The target was a TIGR02444 family protein from Kordiimonas, and the sequence shown may be one domain of it: MQVNPDQFWQFCNSVYSATGVKEACLEAQDLYGADINLIFVYLWYDYQGLLLSLPIREKLETVSAMWQREKLAPHRARRRDAKGTPIYESMLAAELGMEKDEQAALLAVIGENASVRNDTPTTEKTSNCAEYFSGLGAPFSLLKPLISDHYRKPHPTD
The starting binder, a 75-residue minibinder and the first reference, was: SPTPEEAALEAEMAEVVRKMLAEGTSPVAIRQVLKSKMPPKSMERVLKRGLKELPGDAVFNDVLAMFYRDLADNQ

Structure prediction before any mutation:
Amino acid sequence: MQVNPDQFWQFCNSVYSATGVKEACLEAQDLYGADINLIFVYLWYDYQGLLLSLPIREKLETVSAMWQREKLAPHRARRRDAKGTPIYESMLAAELGMEKDEQAALLAVIGENASVRNDTPTTEKTSNCAEYFSGLGAPFSLLKPLISDHYRKPHPTD
Amino acid sequence: SPTPEEAALEAEMAEVVRKMLAEGTSPVAIRQVLKSKMPPKSMERVLKRGLKELPGDAVFNDVLAMFYRDLADNQ
Repeated sequence: MQVNPDQFWQFCNSVYSATGVKEACLEAQDLYGADINLIFVYLWYDYQGLLLSLPIREKLETVSAMWQREKLAPHRARRRDAKGTPIYESMLAAELGMEKDEQAALLAVIGENASVRNDTPTTEKTSNCAEYFSGLGAPFSLLKPLISDHYRKPHPTD
Repeated sequence: SPTPEEAALEAEMAEVVRKMLAEGTSPVAIRQVLKSKMPPKSMERVLKRGLKELPGDAVFNDVLAMFYRDLADNQ
């Protein structure tokens, strides 16, 4: 159940660079209040077919809201105000550090918790990300770039 | 798709980035070199090529993440 932080960061950057993903994430954030770091924690488990229990998802969303309100949103506002100044680049680098710290906090909520549901497969409509977006009032269609290729049925057995 | 001139510069800069990564150059310094040589569209192509070639490199992943955070402010 342990997640390697470097592997997780690599996963986030790889998925974010795929066609349409960054646009979907930014729309979810800007219009619906989604935390992109939490989207990626949910995608990590959705891609493995693991539906997290409701108590875990509620705790994750509480931690996410606290990190966004108290750390990342104020920092991003300051970074945007500093655009064109000598400190802008160091503020970008500092922001990544804060994002990695939040990711660690989110993943620690899950840990080796026995309430993770390994026998409940995720689908495009029944997934951690789908439940998260539903709770925000975000349209399901916004998920399509994030998850559609990962919910195809497994290849026939060899 | 890039012009022949863009593709040549992008190939050259992809090699420069690989060399800078091998030398332990910071994410900020690598990003500054790329910004000084090419527009965002060319930077993205170089970084996406690098992601395919060096998916596990920690410094490269930070450069890519910085690029996308900066790009987000322009959407």
Every complex described here was a computer model, and every effect on binding was predicted from such models, not measured.

The first candidate carried two changes, proline 55 to valine and alanine 65 to proline. Pro55, in the loop before the binder's fourth helix, made a backbone hydrogen bond to the target's Gln10. Ala65, within that helix, packed against the target's Trp9 and Leu96. Together the changes were computed to be strongly unfavorable, and the reference stayed as it was. The model no longer placed either residue reliably on the target. A likely reason is that proline fits poorly inside a helix, though the pair was not tested separately.

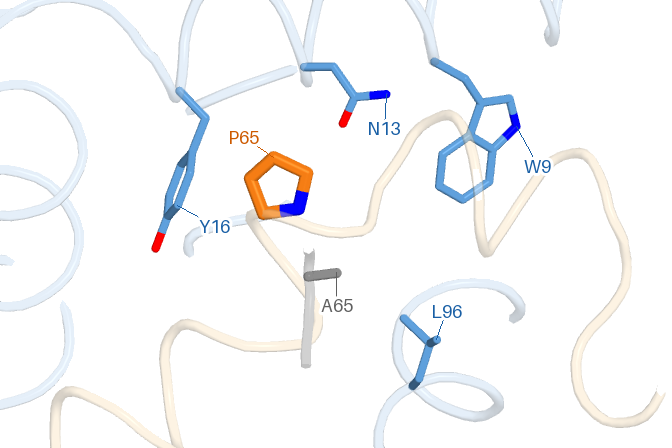
Alanine 65 to proline, with the old side chain in gray, the new one in orange and the target's Trp9, Asn13, Tyr16 and Leu96 in blue. In every panel, a dashed line is a polar contact in that particular model; the discussion ignores those that don't recur across predictions.

Next came aspartate 70 to glutamate, also in the fourth helix. In the reference, Asp70 formed a salt bridge with the target's Lys83 and both hydrogen-bonded to and packed on its Tyr88. The change was computed to be neutral, so it was not carried forward. Glu70 still packed on Tyr88 but lost the salt bridge and hydrogen bond, and it lay near the target's Glu89, a like charge. New contacts from the binder's Leu51 to Ser14 and Leu64 to Asn13 may have offset those losses.

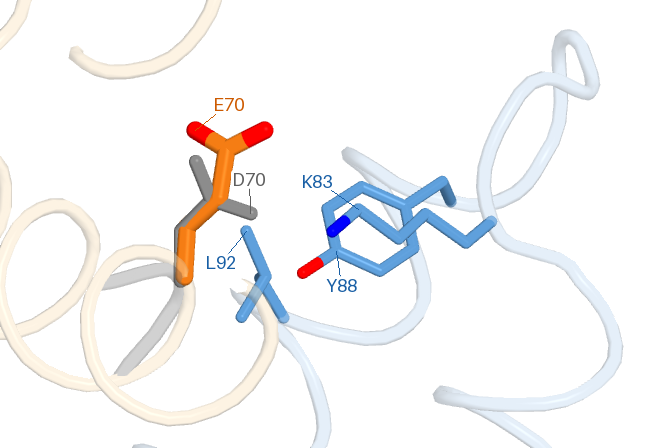
Aspartate 70 to glutamate, beside the target's Lys83, Tyr88 and Leu92.

Tyrosine 68 to leucine altered a residue that packed on the target's Tyr16, Ser17 and Lys22. This candidate, too, was computed to be neutral against the reference, which was kept. Leu68 still packed on Tyr16 and Ser17 but no longer reached Lys22. Leucine is smaller than tyrosine yet still apolar, which probably explains why much of the packing survived.

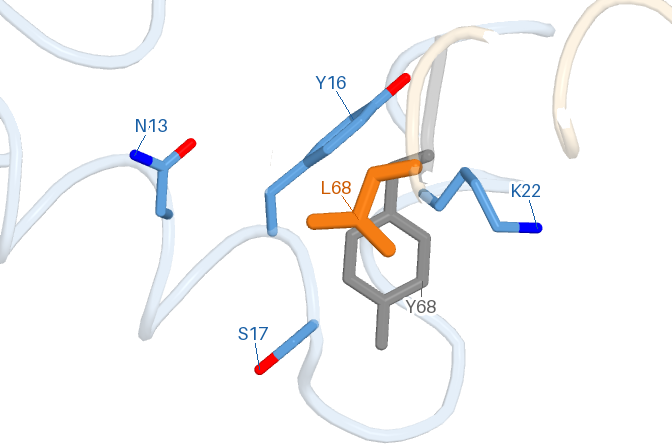
Tyrosine 68 to leucine, near the target's Asn13, Tyr16, Ser17 and Lys22.

Another candidate combined aspartate 70 to tyrosine with asparagine 74 to threonine. Asp70 had its salt bridge to Lys83 and its contacts with Tyr88; Asn74, near the end of the same helix, hydrogen-bonded to Lys83. The combination was computed to be unfavorable and was dropped. Tyr70 packed on the target's Leu92 instead, while Thr74 kept only a slight contact with Lys83. Both polar links to that lysine were therefore gone, a plausible cause, although this candidate alone could not say which change mattered.

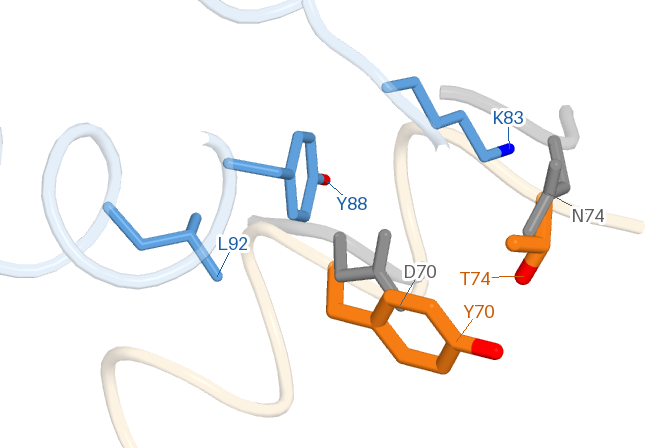
Aspartate 70 to tyrosine and asparagine 74 to threonine, with the target's Lys83, Tyr88 and Leu92.

Arginine 31 to lysine was then paired with aspartate 70 to alanine. Arg31, in the second helix, packed on the target's Glu89 and formed a salt bridge with it; Asp70 made the contacts already described. The result was computed to be neutral, and the reference did not change. Lys31 kept both interactions with Glu89, as expected for another positively charged side chain. Ala70 made only marginal contact with Tyr88 and Leu92. The binder's Lys35 lost its salt bridge to Glu89, while Asp73 gained a backbone hydrogen bond to Lys83.

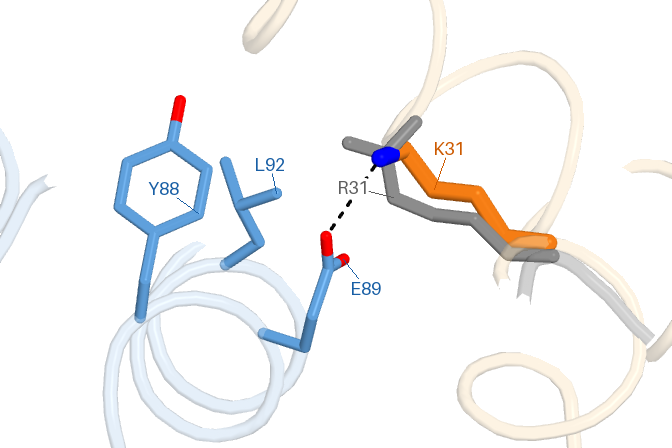
Arginine 31 to lysine, with the target's Tyr88, Glu89 and Leu92.

The following candidate joined glutamate 23 to asparagine and methionine 66 to arginine. Glu23, in the first helix, had no lasting contact with the target. Met66, in the fourth, packed on Leu92 and Leu96. The pair was computed to be strongly unfavorable, leaving the reference in place. Neither new residue could be placed dependably at the interface. A charged arginine is a poor match for two leucines, which makes position 66 the likelier source of the loss, but the candidate did not isolate it.

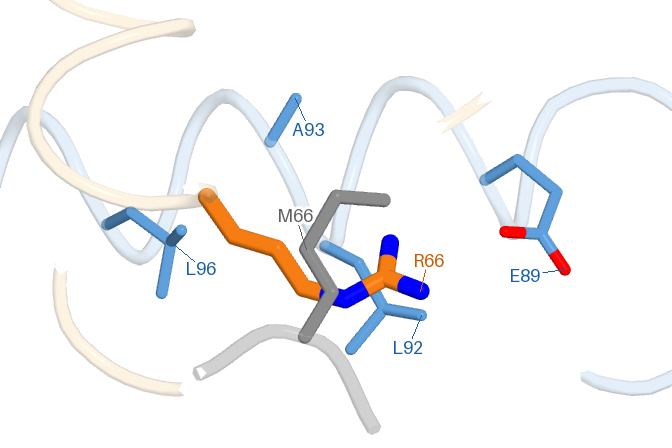
Methionine 66 to arginine, laid onto the earlier design's pose, with the target's Glu89, Leu92, Ala93 and Leu96.

Asparagine 74 to threonine was now tried by itself, replacing the side chain that hydrogen-bonded to Lys83. Alone, it was computed to be neutral, and the reference was retained. Thr74 had only a faint contact with Lys83, so that hydrogen bond seemed dispensable. By inference, the earlier loss with Tyr70 came from the tyrosine or from the combination, not from Thr74 alone.

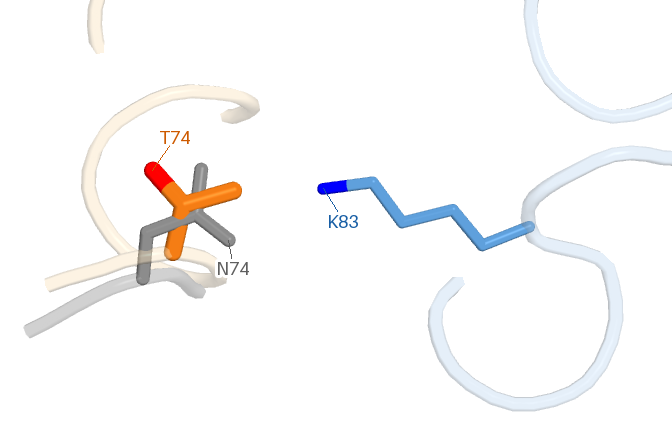
Asparagine 74 to threonine, beside the target's Lys83.

In glutamine 32 to histidine, the original second-helix residue lay at the margin of the interface, only just meeting Glu89. The change was computed to be neutral and was not adopted. His32 made no stable contact with the target. With so little interaction to lose, a small effect is unsurprising.

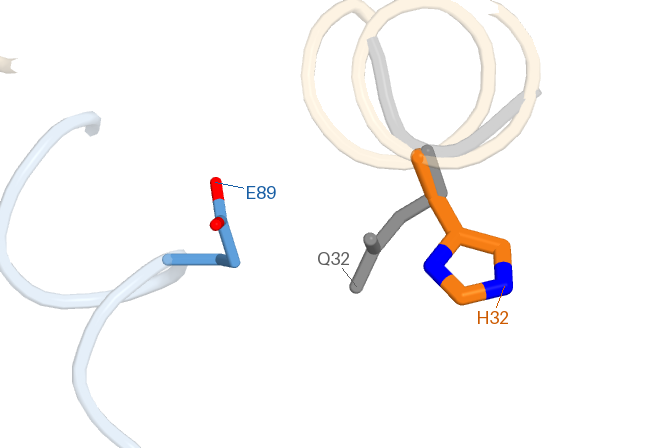
Glutamine 32 to histidine, near the target's Glu89.

Alanine 65 to phenylalanine came together with asparagine 74 to tryptophan. Ala65 packed on Trp9 and Leu96, and Asn74 hydrogen-bonded to Lys83. This candidate was computed to be unfavorable, so the reference stood. Phe65 still packed on Trp9 and Leu96 and added Glu99, and Trp74 packed on Lys83. Elsewhere, however, Asn61 lost a hydrogen bond to Asn13 and Arg69 lost its packing on Leu96. The added bulk may have disturbed these neighbors, though the two changes cannot be told apart.

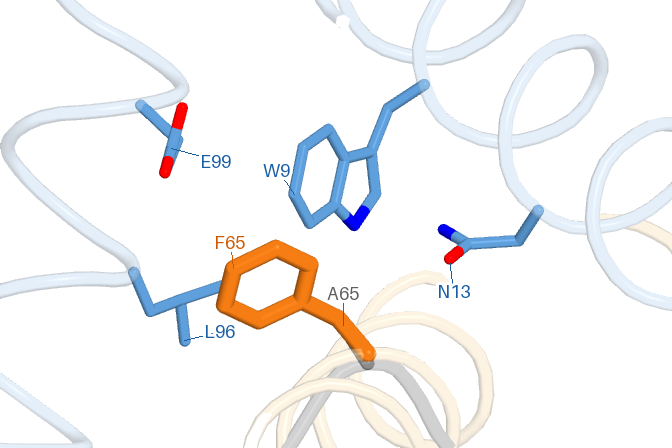
Alanine 65 to phenylalanine, with the target's Trp9, Asn13, Leu96 and Glu99.

Alanine 65 to valine tested a much smaller enlargement at the same place, again where alanine met Trp9 and Leu96. Even this was computed to be unfavorable, and alanine remained. Val65 kept both packing contacts, but Pro55 lost its backbone hydrogen bond to Gln10, and Arg69 left Leu96 and came near the target's Arg76, a like charge. The likely reading is that there is little room for a side chain larger than alanine here.

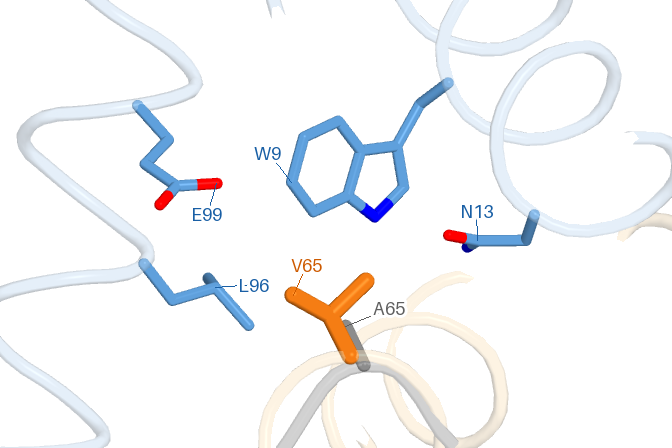
Alanine 65 to valine, with the target's Trp9, Asn13, Leu96 and Glu99.

Asparagine 61 to glutamine lay near the start of the fourth helix. Asn61 hydrogen-bonded to the target's Asn13 through both its backbone and its side chain. The change was computed to be favorable, and this candidate became the new reference. Gln61 kept both hydrogen bonds and also packed on Gln10, while Leu64 gained packing on Asn13. Glutamine has the same amide group on a longer side chain, which probably allowed the extra contact.

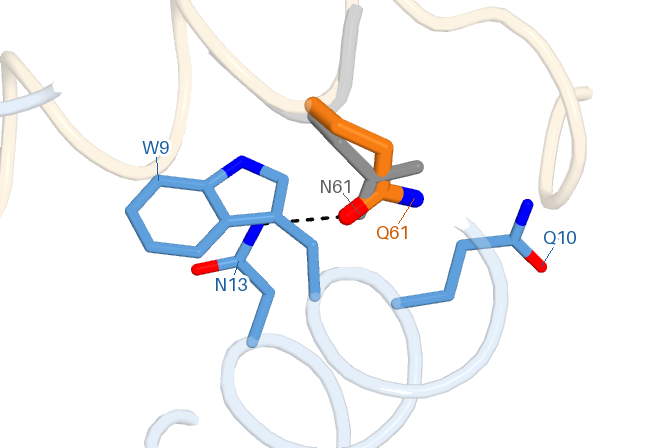
Asparagine 61 to glutamine, beside the target's Trp9, Gln10 and Asn13.

On that reference, arginine 31 to tyrosine was combined with leucine 71 to aspartate. Arg31 formed a salt bridge with Glu89, and Leu71, in the fourth helix, packed on Lys22. The pair was computed to be favorable, and both changes were carried forward. Tyr31 packed on Glu89 in place of the salt bridge, and Asp71 formed a salt bridge with Lys22. Gln32 and Met66 also gained packing on Glu89, and Tyr68 a hydrogen bond to Ser17. Opposite charges at Asp71 and Lys22 offer a plausible explanation, but the share of each change is unknown.

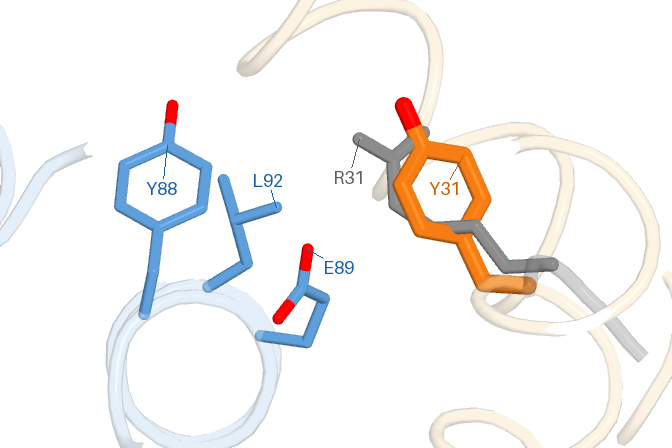
Arginine 31 to tyrosine, near the target's Tyr88, Glu89 and Leu92.

Methionine 66 to aspartate replaced a side chain that now packed on Glu89, Leu92 and Leu96. On its own it was computed to be strongly unfavorable, and methionine was kept. The model gave Asp66 no dependable placement against the target. A negative charge suits neither the leucines nor the like-charged Glu89, which probably explains the loss.

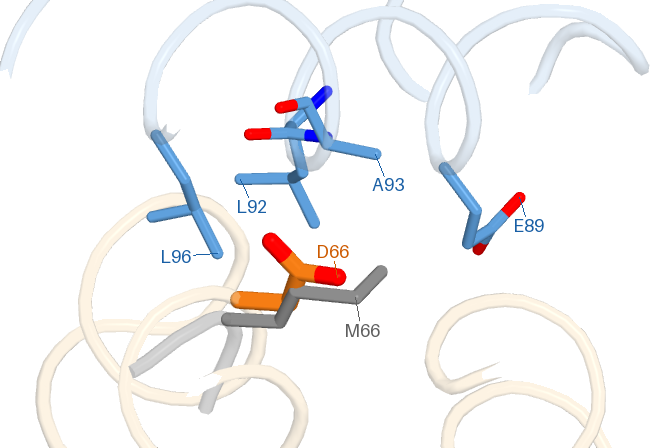
Methionine 66 to aspartate, laid onto the earlier design's pose, with the target's Glu89, Leu92, Ala93 and Leu96.

Tyrosine 31 to valine was then joined by aspartate 73 to leucine. Tyr31 packed on Glu89; Asp73, near the end of the fourth helix, formed salt bridges with the target's Arg79 and Arg80 and packed on Arg80. The two together were computed to be unfavorable and were discarded. Val31 hardly met Glu89, and Leu73 had no stable contact. Asp71 picked up a salt bridge with Arg79, but an uncharged leucine could not replace Asp73's pairing with the arginines, a likely part of the loss.

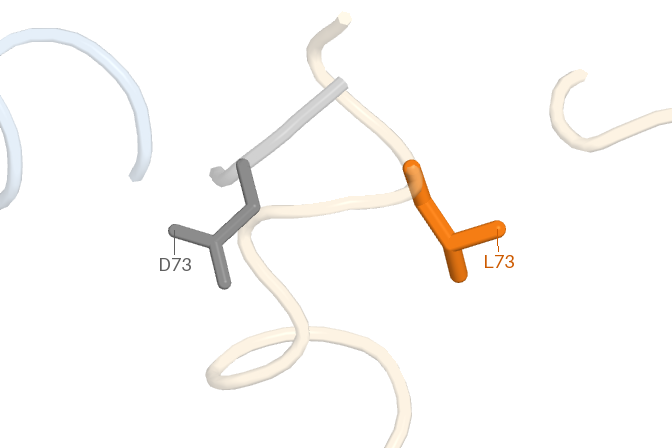
Aspartate 73 to leucine, with the old binder laid onto the new pose and no target residue close enough to be drawn.

Methionine 66 to tyrosine returned to the residue packed on Glu89, Leu92 and Leu96. It was computed to be strongly unfavorable, and the reference held. Tyr66 still packed on Leu92 and Leu96 and added Ala93, while contact with Glu89 disappeared. These contacts do not explain so large a loss; the bulkier ring may simply have fitted badly.

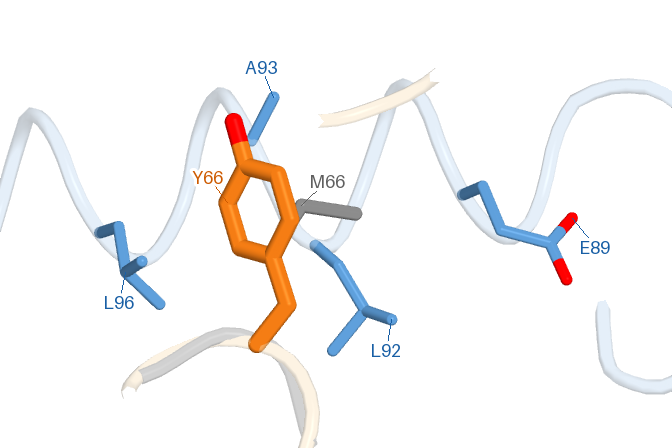
Methionine 66 to tyrosine, with the target's Glu89, Leu92, Ala93 and Leu96.

The last candidate combined aspartate 62 to glutamate with arginine 69 to tyrosine. Asp62 hydrogen-bonded to Trp9, packed on Leu96 and formed a salt bridge with Lys100; Arg69 packed on Leu96 and formed a salt bridge with Glu99. Together the changes were computed to be strongly unfavorable, and neither was kept. Glu62 lost the hydrogen bond to Trp9 but kept its other contacts. Tyr69 packed on Leu96 and Glu99 and hydrogen-bonded to Glu99, but without arginine's positive charge, a plausible but unisolated cause.

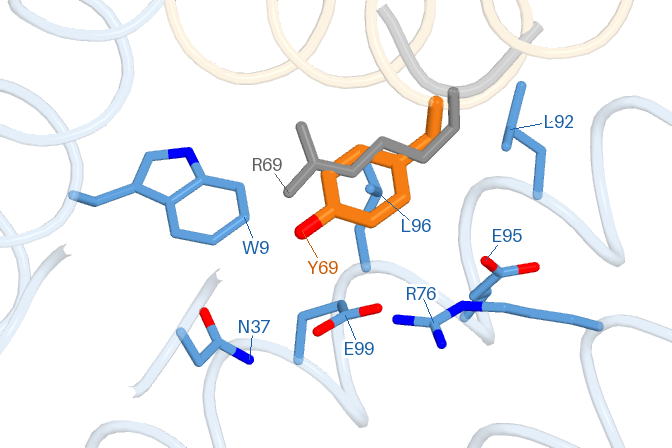
Arginine 69 to tyrosine, among the target's Trp9, Leu92, Glu95, Leu96 and Glu99.

The overall best was therefore the reference carrying glutamine 61, tyrosine 31 and aspartate 71, computed to be strongly favorable relative to the starting design: SPTPEEAALEAEMAEVVRKMLAEGTSPVAIYQVLKSKMPPKSMERVLKRGLKELPGDAVFQDVLAMFYRDDADNQ

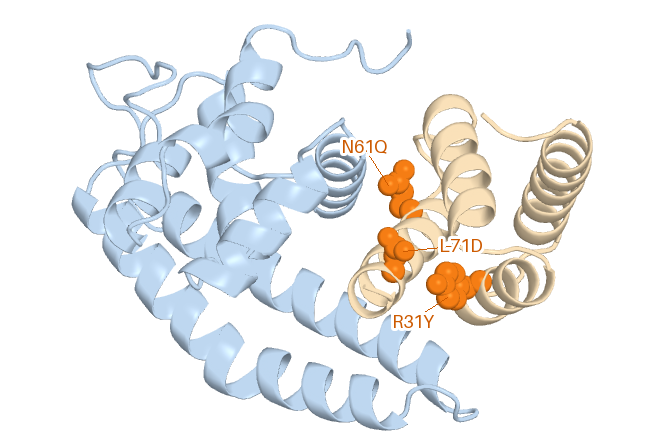
The whole final complex, with the target in pale blue, the binder in pale orange and the side chains that differ from the start as orange spheres.

What the predictions favor for this target is a fourth helix that sets small and apolar side chains among well-placed charges. Position 65 needs alanine, against Trp9 and Leu96: valine alone was unfavorable, and the candidates with phenylalanine or proline also lost ground. Position 66 needs methionine, against Leu92 and Leu96; aspartate and tyrosine each failed alone, and arginine failed in company. Glutamine suits position 61, where it meets Gln10 and Asn13.

Charge should oppose charge: aspartate 71 faces Lys22, aspartate 73 faces Arg79 and Arg80, aspartate 62 faces Lys100, and arginine 69 faces Glu99. The support for these four comes from paired changes, so it is suggestive rather than settled. Tyrosine 31 against Glu89 was likewise favorable only alongside aspartate 71. Positions 32 and 74 look more forgiving, since histidine and threonine there were neutral, as was leucine at 68 in the starting design. Position 70 accepted glutamate, and alanine alongside lysine 31, but tyrosine there is best avoided. Above all, the predictions advise against bulk at 65, and against charge or an aromatic ring at 66.